# Mutating a nanobody against a molybdopterin synthase sulfur carrier subunit

The target was the molybdopterin synthase sulfur carrier subunit from Bacillales.

Target sequence: MIKVLFFAGMQEAAGTSEMTWDRETVTVEEVRKHVQEVYPQLVQAGVVPVAVNEEFAGEEDPVQAGDTVAFIPPVSGG

Starting nanobody, numbered sequentially like the target: QVQLQESGGGLVQAGGSLRLSCAASGSISSALLLGWYRQAPGKQRELVAAILFGKLTFYANSVKGRFTISRDNAANTVYLQMNSLKPEDTAVYYCNVSRRDSSGELRDYWGQGTQVTVSS

Predicted starting complex, target first:
């Protein structure tokens, strides 16, 4: 299970602070797409900084089962 | 329930410095995010600086090299040292803490804000 954390305006827009995804290995880019599929209202999920296991990550960086992905919105509204 | 109170705002000339403080009514040592946001008139509230997972720091490009976020876990206080202030830094600055409550749910807490005004 991959765990995804939402903060600030993303938490409010999603209506939850967390979600999980049952995958073994994906990329950061694939996590963004999945989040947008589950929560289409999170329009900023495609662009905000992401940390994987407490490190900032690039789009092609791997995300594995057991990892935590945090979305850090630079804008709290909207 | 965590209450946050900002202080240290005020009027300062361009080039000056201010140190903002945010006192929390509960522990911040376990917080997933400790942050400062700001909102200028007519603009969206934007993230200025954050400490994530107790160690990872983020700064907006507009403040890198000038602002420093820090914390004192024993005092339950988050700080924002603001140096080389510019008129475009004028805004209400808000403290933000995200941590799990007693039920295990991740919650966002916000202060009331403190005004920072930078005159040219």

All structures and effects described here are computed predictions, plausible but untested by experiment.

1. The starting nanobody, serving as the template (the best design so far), received F53->R and D108->S. In CDR2, F53 had rested against target E54 and A70; in CDR3, D108 had hydrogen-bonded to the backbone of target A8. The prediction was sharply reduced binding. No reliable pose emerged, perhaps because charged arginine suited the surface around A70 poorly.

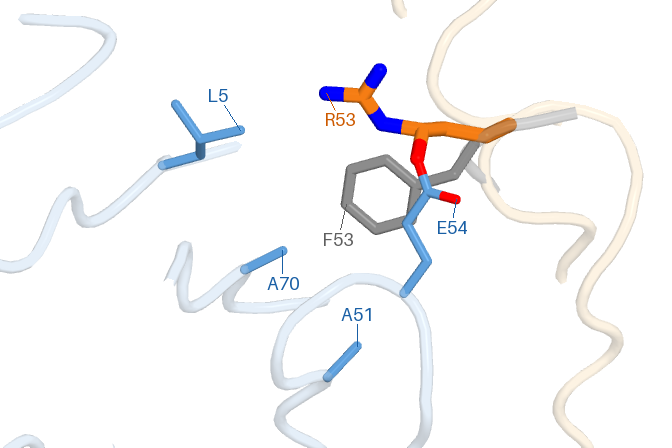
F53->R near target L5, A51, E54 and A70, with the old side chain gray, the new one orange and target residues blue. Dashes in these pictures mark polar contacts in a single prediction; the text follows the consensus of the predictions, so the two can differ.

2. D108->S was next paired with K55->D in CDR2, where K55 had formed a salt bridge with target E54. Predicted affinity turned out about the same. D55 held no steady contact, and S108 only grazed target Q11. Both original polar contacts seemed dispensable, which pointed to F53->R as the liability in design 1.

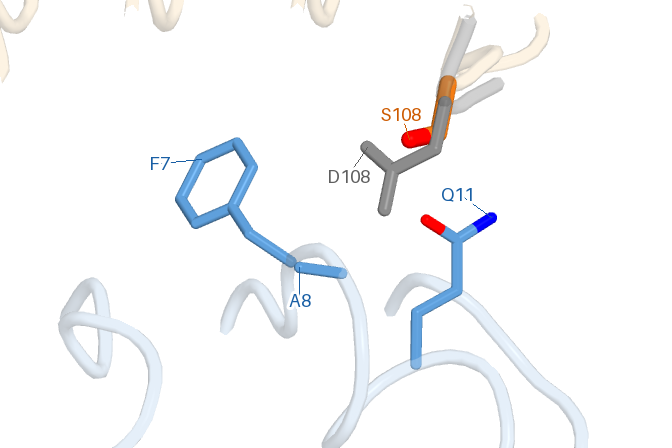
D108->S near target F7, A8 and Q11.

3. T57->H in CDR2 and R107->L in CDR3 replaced residues that had merely brushed target F56 and Q11, respectively. The variant looked like neither a better nor a worse binder in the model. H57 remained peripheral and L107 made no lasting contact, so little was probably at stake at either position.

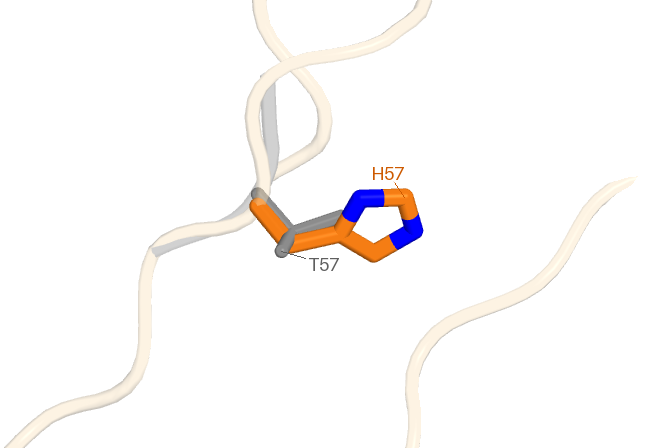
T57->H, with no target residue close enough to be drawn.

4. Both L106->S and D108->Y lay in CDR3, where L106 had packed against target F7 and S17, and D108 had bonded to A8. The predicted grip was looser than before. The model found no dependable pose. Serine may have surrendered useful nonpolar contact, or tyrosine may have been too bulky.

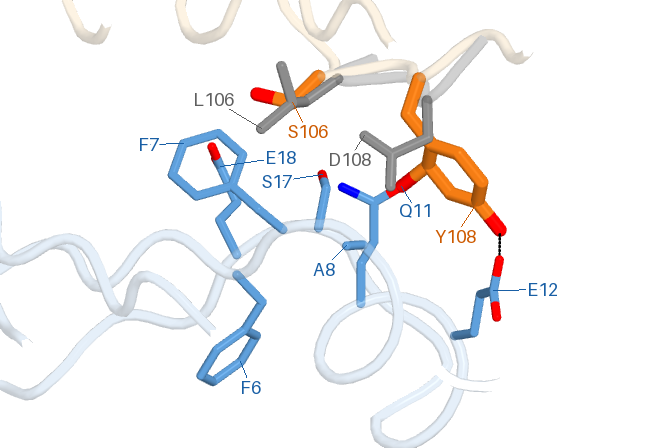
L106->S and D108->Y near target F7, A8, Q11 and S17.

5. F58->R removed a CDR2 ring that had lain against target F56, while L106->V shortened the side chain beside target F7 and S17. The prediction was enhanced binding, and this design became the template. In a shifted pose, R58 reached target P49, F56 and V75, and V106 made a backbone hydrogen bond to S17. Binder L33 and L47 gained contact with target P73, while E46 replaced Y37 and R45 at target S76. Arginine's reach may have helped, though neither mutation was tested alone.

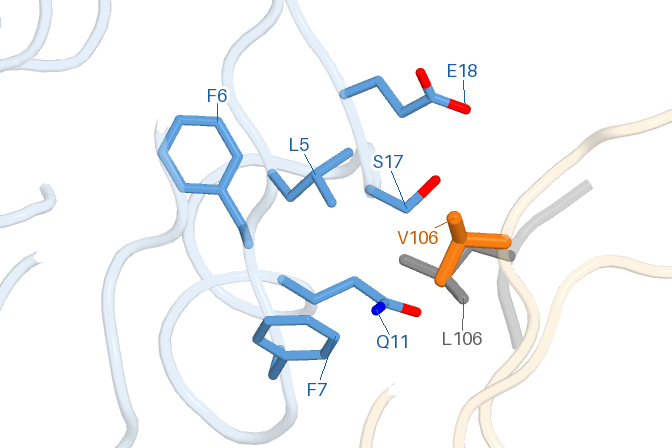
L106->V near target L5, F7, S17 and E18.

6. L32->Y altered a CDR1 contact with target F7. R100->I replaced a CDR3 arginine that had formed a salt bridge with target E18, close to the like-charged K3. Predicted affinity came out far lower, with no trustworthy pose. Losing the salt bridge or crowding F7 could have been responsible.

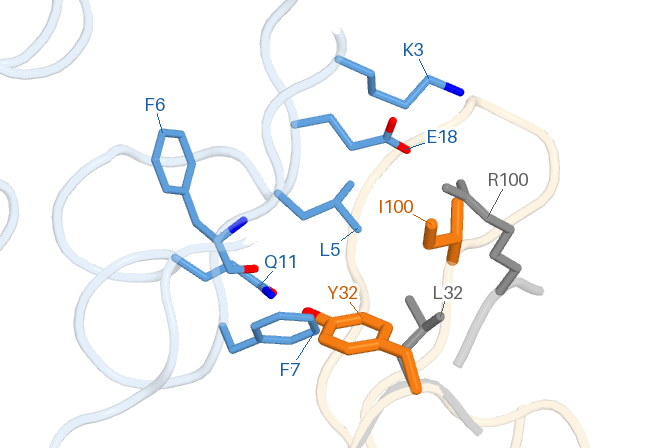
R100->I and L32->Y, laid onto the template's pose, near target K3, F7 and E18.

7. L56->F enlarged a CDR2 residue lying against target F56, and D108->M replaced the aspartate bonded to target A8. The variant looked like a better binder in the model and became the template. Binder F56 kept the same partner, while M108 packed along target A8, Q11 and E12. In the framework, Y37 met A8 and W110 hydrogen-bonded to E12. Aromatic packing and an uncharged, flexible chain beside acidic E12 could both have contributed.

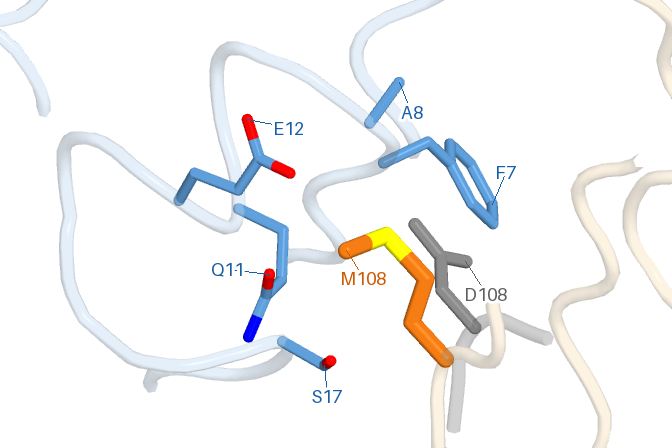
D108->M near target A8, Q11 and E12.

8. F56->G and R58->D changed CDR2. Binder F56 had touched target F56; in this template, R58 had packed against target I72 and V75 and hydrogen-bonded to the P73 backbone. The modelled grip was much looser, and no pose was convincing. Glycine offered no side chain, and short, acidic aspartate probably could not replace arginine's contacts.

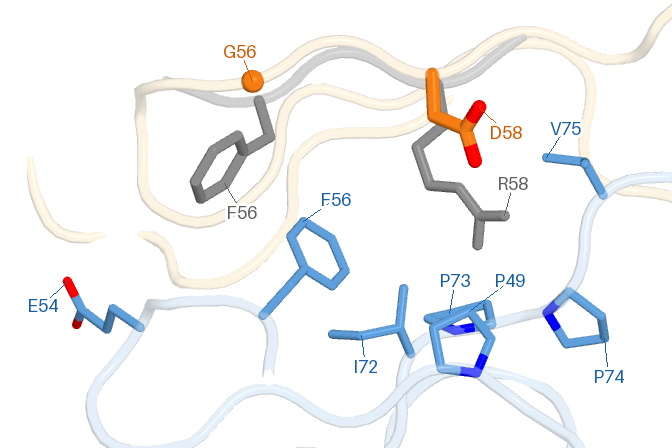
R58->D and F56->G, laid onto the template's pose, near target F56, I72, P73 and V75.

9. L33->W enlarged a CDR1 residue touching target F7 and P73, while M108->K added charge against target A8, Q11 and E12. The prediction was greatly reduced binding. The pose was uncertain. Tryptophan may have overfilled its space, or lysine may have been costly to bury despite the nearby E12.

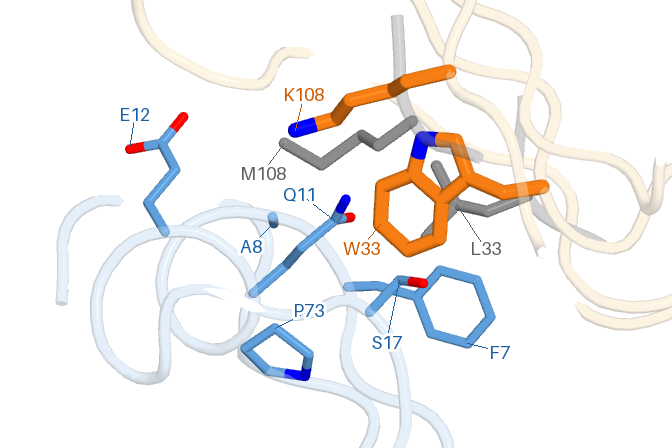
M108->K and L33->W near target F7, A8, Q11, E12 and P73.

10. F56->G, removing the ring against target F56, was combined with R58->L beside target I72, P73 and V75. Computed affinity turned out far lower, without a reliable pose. A nonpolar residue at 58 thus did not rescue the glycine variant, and both losses may have mattered.

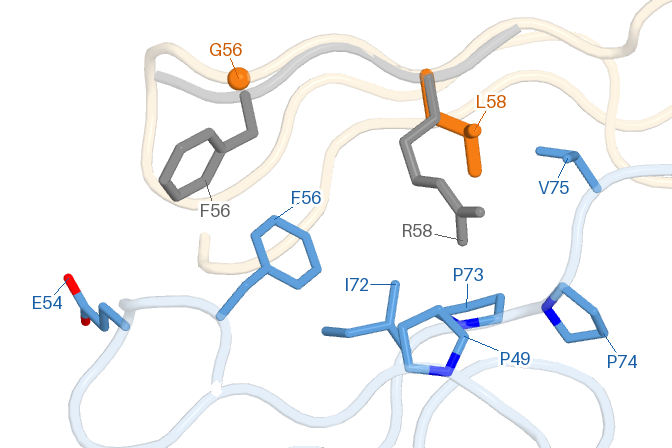
R58->L and F56->G, laid onto the template's pose, near target F56, I72, P73 and V75.

11. R58->K preserved the charge beside target I72, P73 and V75, while S98->K lengthened a CDR3 residue touching target F7. The model made this a much worse binder than the template and settled on no pose. Lysine lacks arginine's flat hydrogen-bonding group, and at 98 it may have crowded F7.

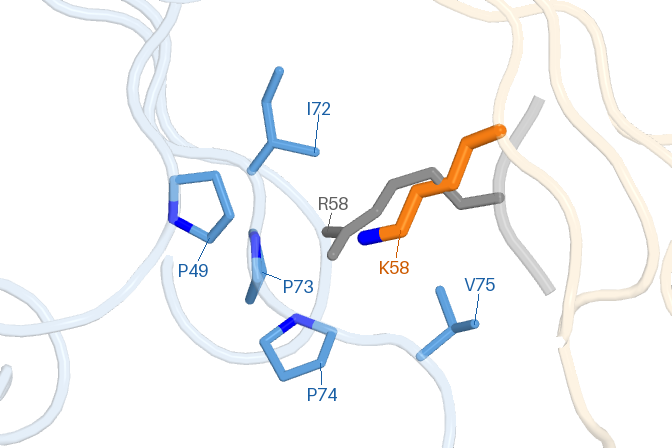
R58->K near target P49, I72, P73 and V75.

12. L33->I changed the branching against target F7 and P73, and R100->S removed the salt bridge to target E18. The predicted grip was far looser. As in design 6, no credible pose remained, suggesting a need for R100, although isoleucine could also have fitted poorly.

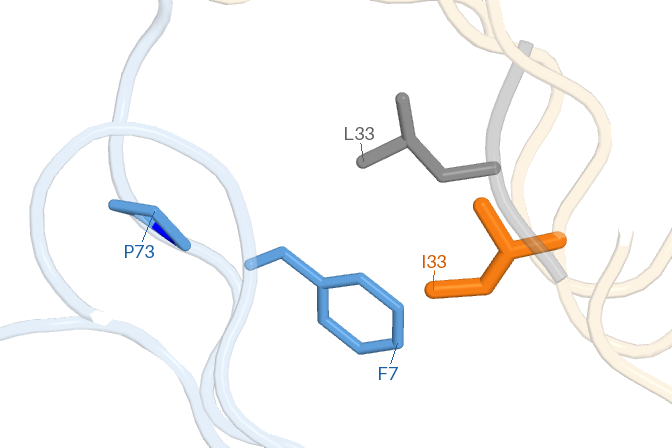
L33->I near target F7 and P73.

13. F56->S and M108->Q put polar groups where the template had packed against target F56 and against A8, Q11 and E12. The prediction was much weaker binding. S56 hydrogen-bonded to the backbone of target E54, and Q108 to the A8 backbone and E12. However, the pose shifted, drawing binder L33 and L47 off target P73 and F53 off A51. The new hydrogen bonds apparently could not repay the lost nonpolar packing.

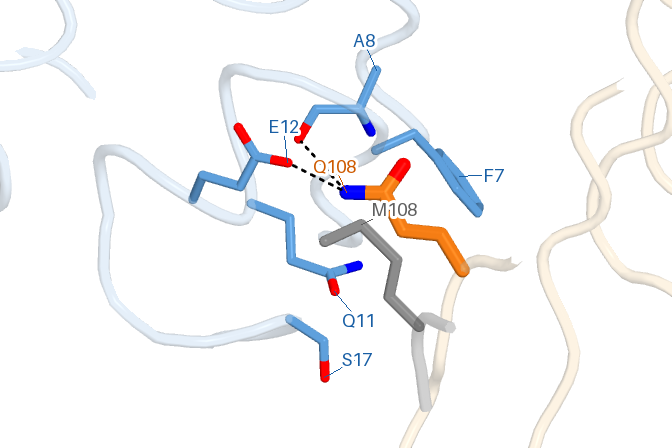
M108->Q near target A8, Q11 and E12.

14. L32->P replaced a contact with target F7, and G104->N changed a CDR3 residue that had scarcely reached target E18. Predicted affinity was far lower, and the pose was unresolved. Proline may have distorted CDR1, or CDR3 may have needed glycine's flexibility.

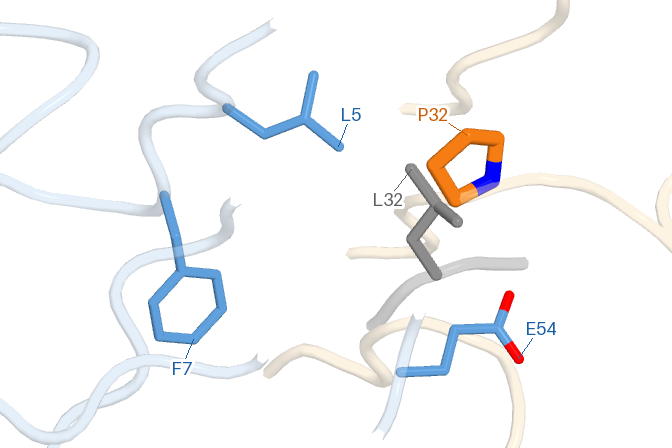
L32->P near target L5, F7 and E54.

15. F53->Y added a hydroxyl to a ring nestled among target A51, E54, A70 and I72. R58->F restored the starting residue beside target I72, P73 and V75. The variant looked like a much poorer binder in the model. Y53 retained only E54 and A70, and F58 only V75. Binder L52 gained target F7 and N61 gained S76, but these seemingly did not offset the lost I72 and A51 packing and the P73 hydrogen bond.

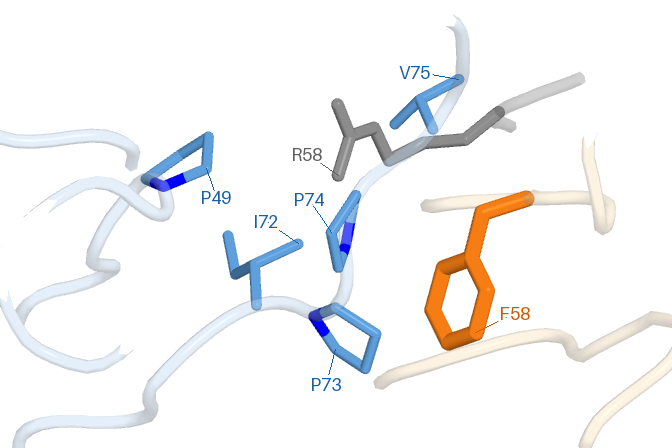
R58->F near target I72, P73 and V75.

16. F56->Y added a hydroxyl beside target F56, while R100->G deleted the side chain paired with target E18. The computed grip was much looser, with no dependable pose. Since tyrosine kept the ring, the missing salt bridge was the likelier cause, consistent with designs 6 and 12.

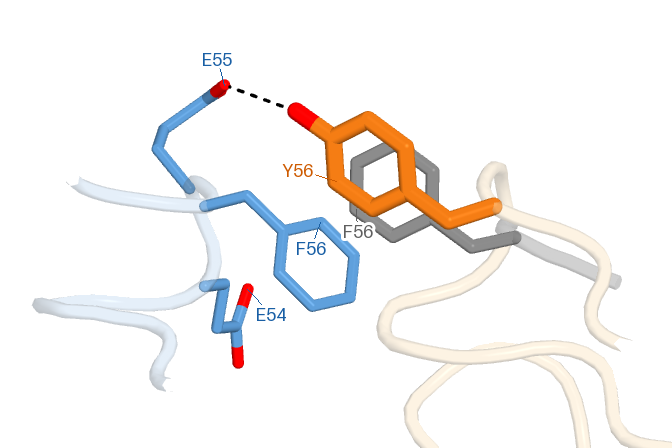
F56->Y near target E54, E55 and F56.

17. F53->H altered the ring against target A51, E54, A70 and I72, and K55->Y removed a salt bridge, by now with target E55. The prediction was strongly reduced binding. No pose could be trusted. Because K55 had been replaceable in design 2, polar histidine on a largely nonpolar patch was the stronger suspect.

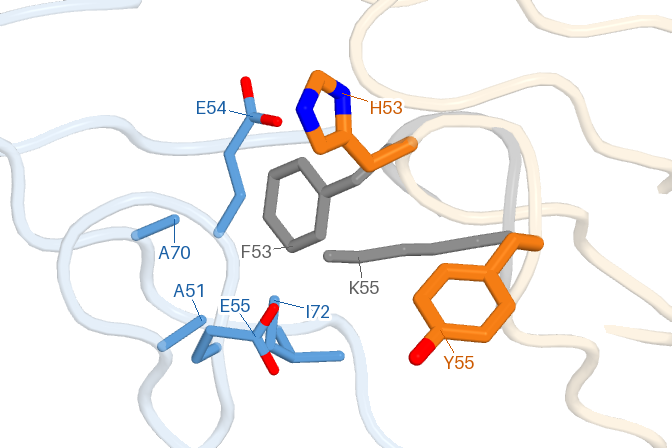
F53->H and K55->Y, laid onto the template's pose, near target A51, E54, E55, A70 and I72.

18. F56->L and R58->L placed leucines at the contacts with target F56 and with I72, P73 and V75. Modelled affinity turned out far lower. Both leucines still packed, but the P73 hydrogen bond vanished, binder F53 left target A51 and I72, and W110 lost its bond to E12. The larger original residues may have helped seat the whole interface.

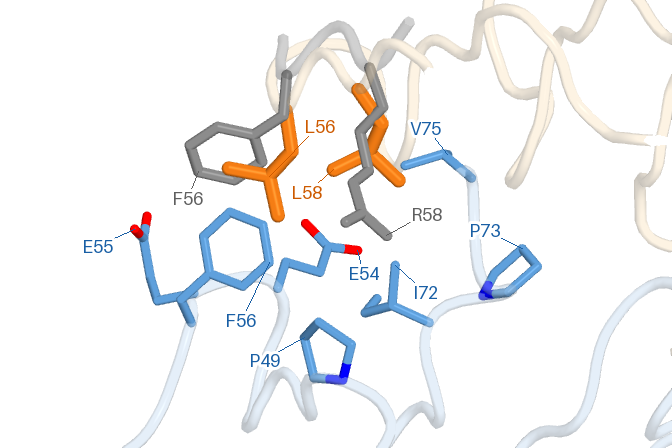
R58->L and F56->L near target F56, I72, P73 and V75.

19. Y59->F changed a CDR2 residue that had only skimmed target V75. V106->L restored the starting residue where valine had touched target L5, S17 and E18 and bonded to E18 through its backbone. The variant looked like a better binder in the model and became the template. F59 stayed marginal, while L106 packed against L5 and S17 and made backbone hydrogen bonds to both S17 and E18. Better backbone pairing may have outweighed R58's loss of its P73 bond, though the two mutations were not separated.

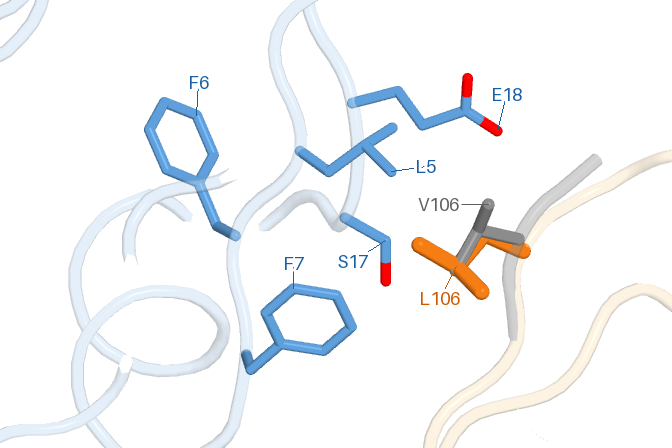
V106->L near target L5, S17 and E18.

Design 19 was the best overall, carrying L56->F, F58->R, Y59->F and D108->M. Its interface was modelled with confidence, and it was predicted to bind far better than the starting nanobody.

Final sequence: QVQLQESGGGLVQAGGSLRLSCAASGSISSALLLGWYRQAPGKQRELVAAILFGKFTRFANSVKGRFTISRDNAANTVYLQMNSLKPEDTAVYYCNVSRRDSSGELRMYWGQGTQVTVSS

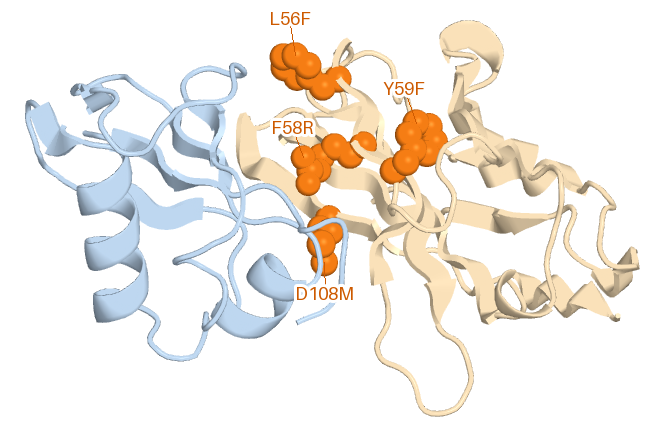
The final complex, with the target pale blue, the binder pale orange and side chains differing from the start as orange spheres.

Although the mutations came in pairs, the predictions favored a recognizable pattern of nonpolar packing. Binder L32, L33 and small S98 covered target F7, with L33 and L47 meeting P73. Phenylalanine at 53 suited target A51, A70 and I72, and at 56 it suited target F56. Methionine at 108 fitted along target A8, Q11 and E12, and leucine at 106 lay against L5 while its backbone paired with S17 and E18. Arginine was favored at 58, near target V75, and at 100, opposite E18, whereas positions 55, 57 and 107 appeared more tolerant.

The predictions argued against polar replacements for F53, small residues at 56, bulk or proline around target F7, and giving up either arginine. They also disfavored trading nonpolar packing for extra hydrogen bonds.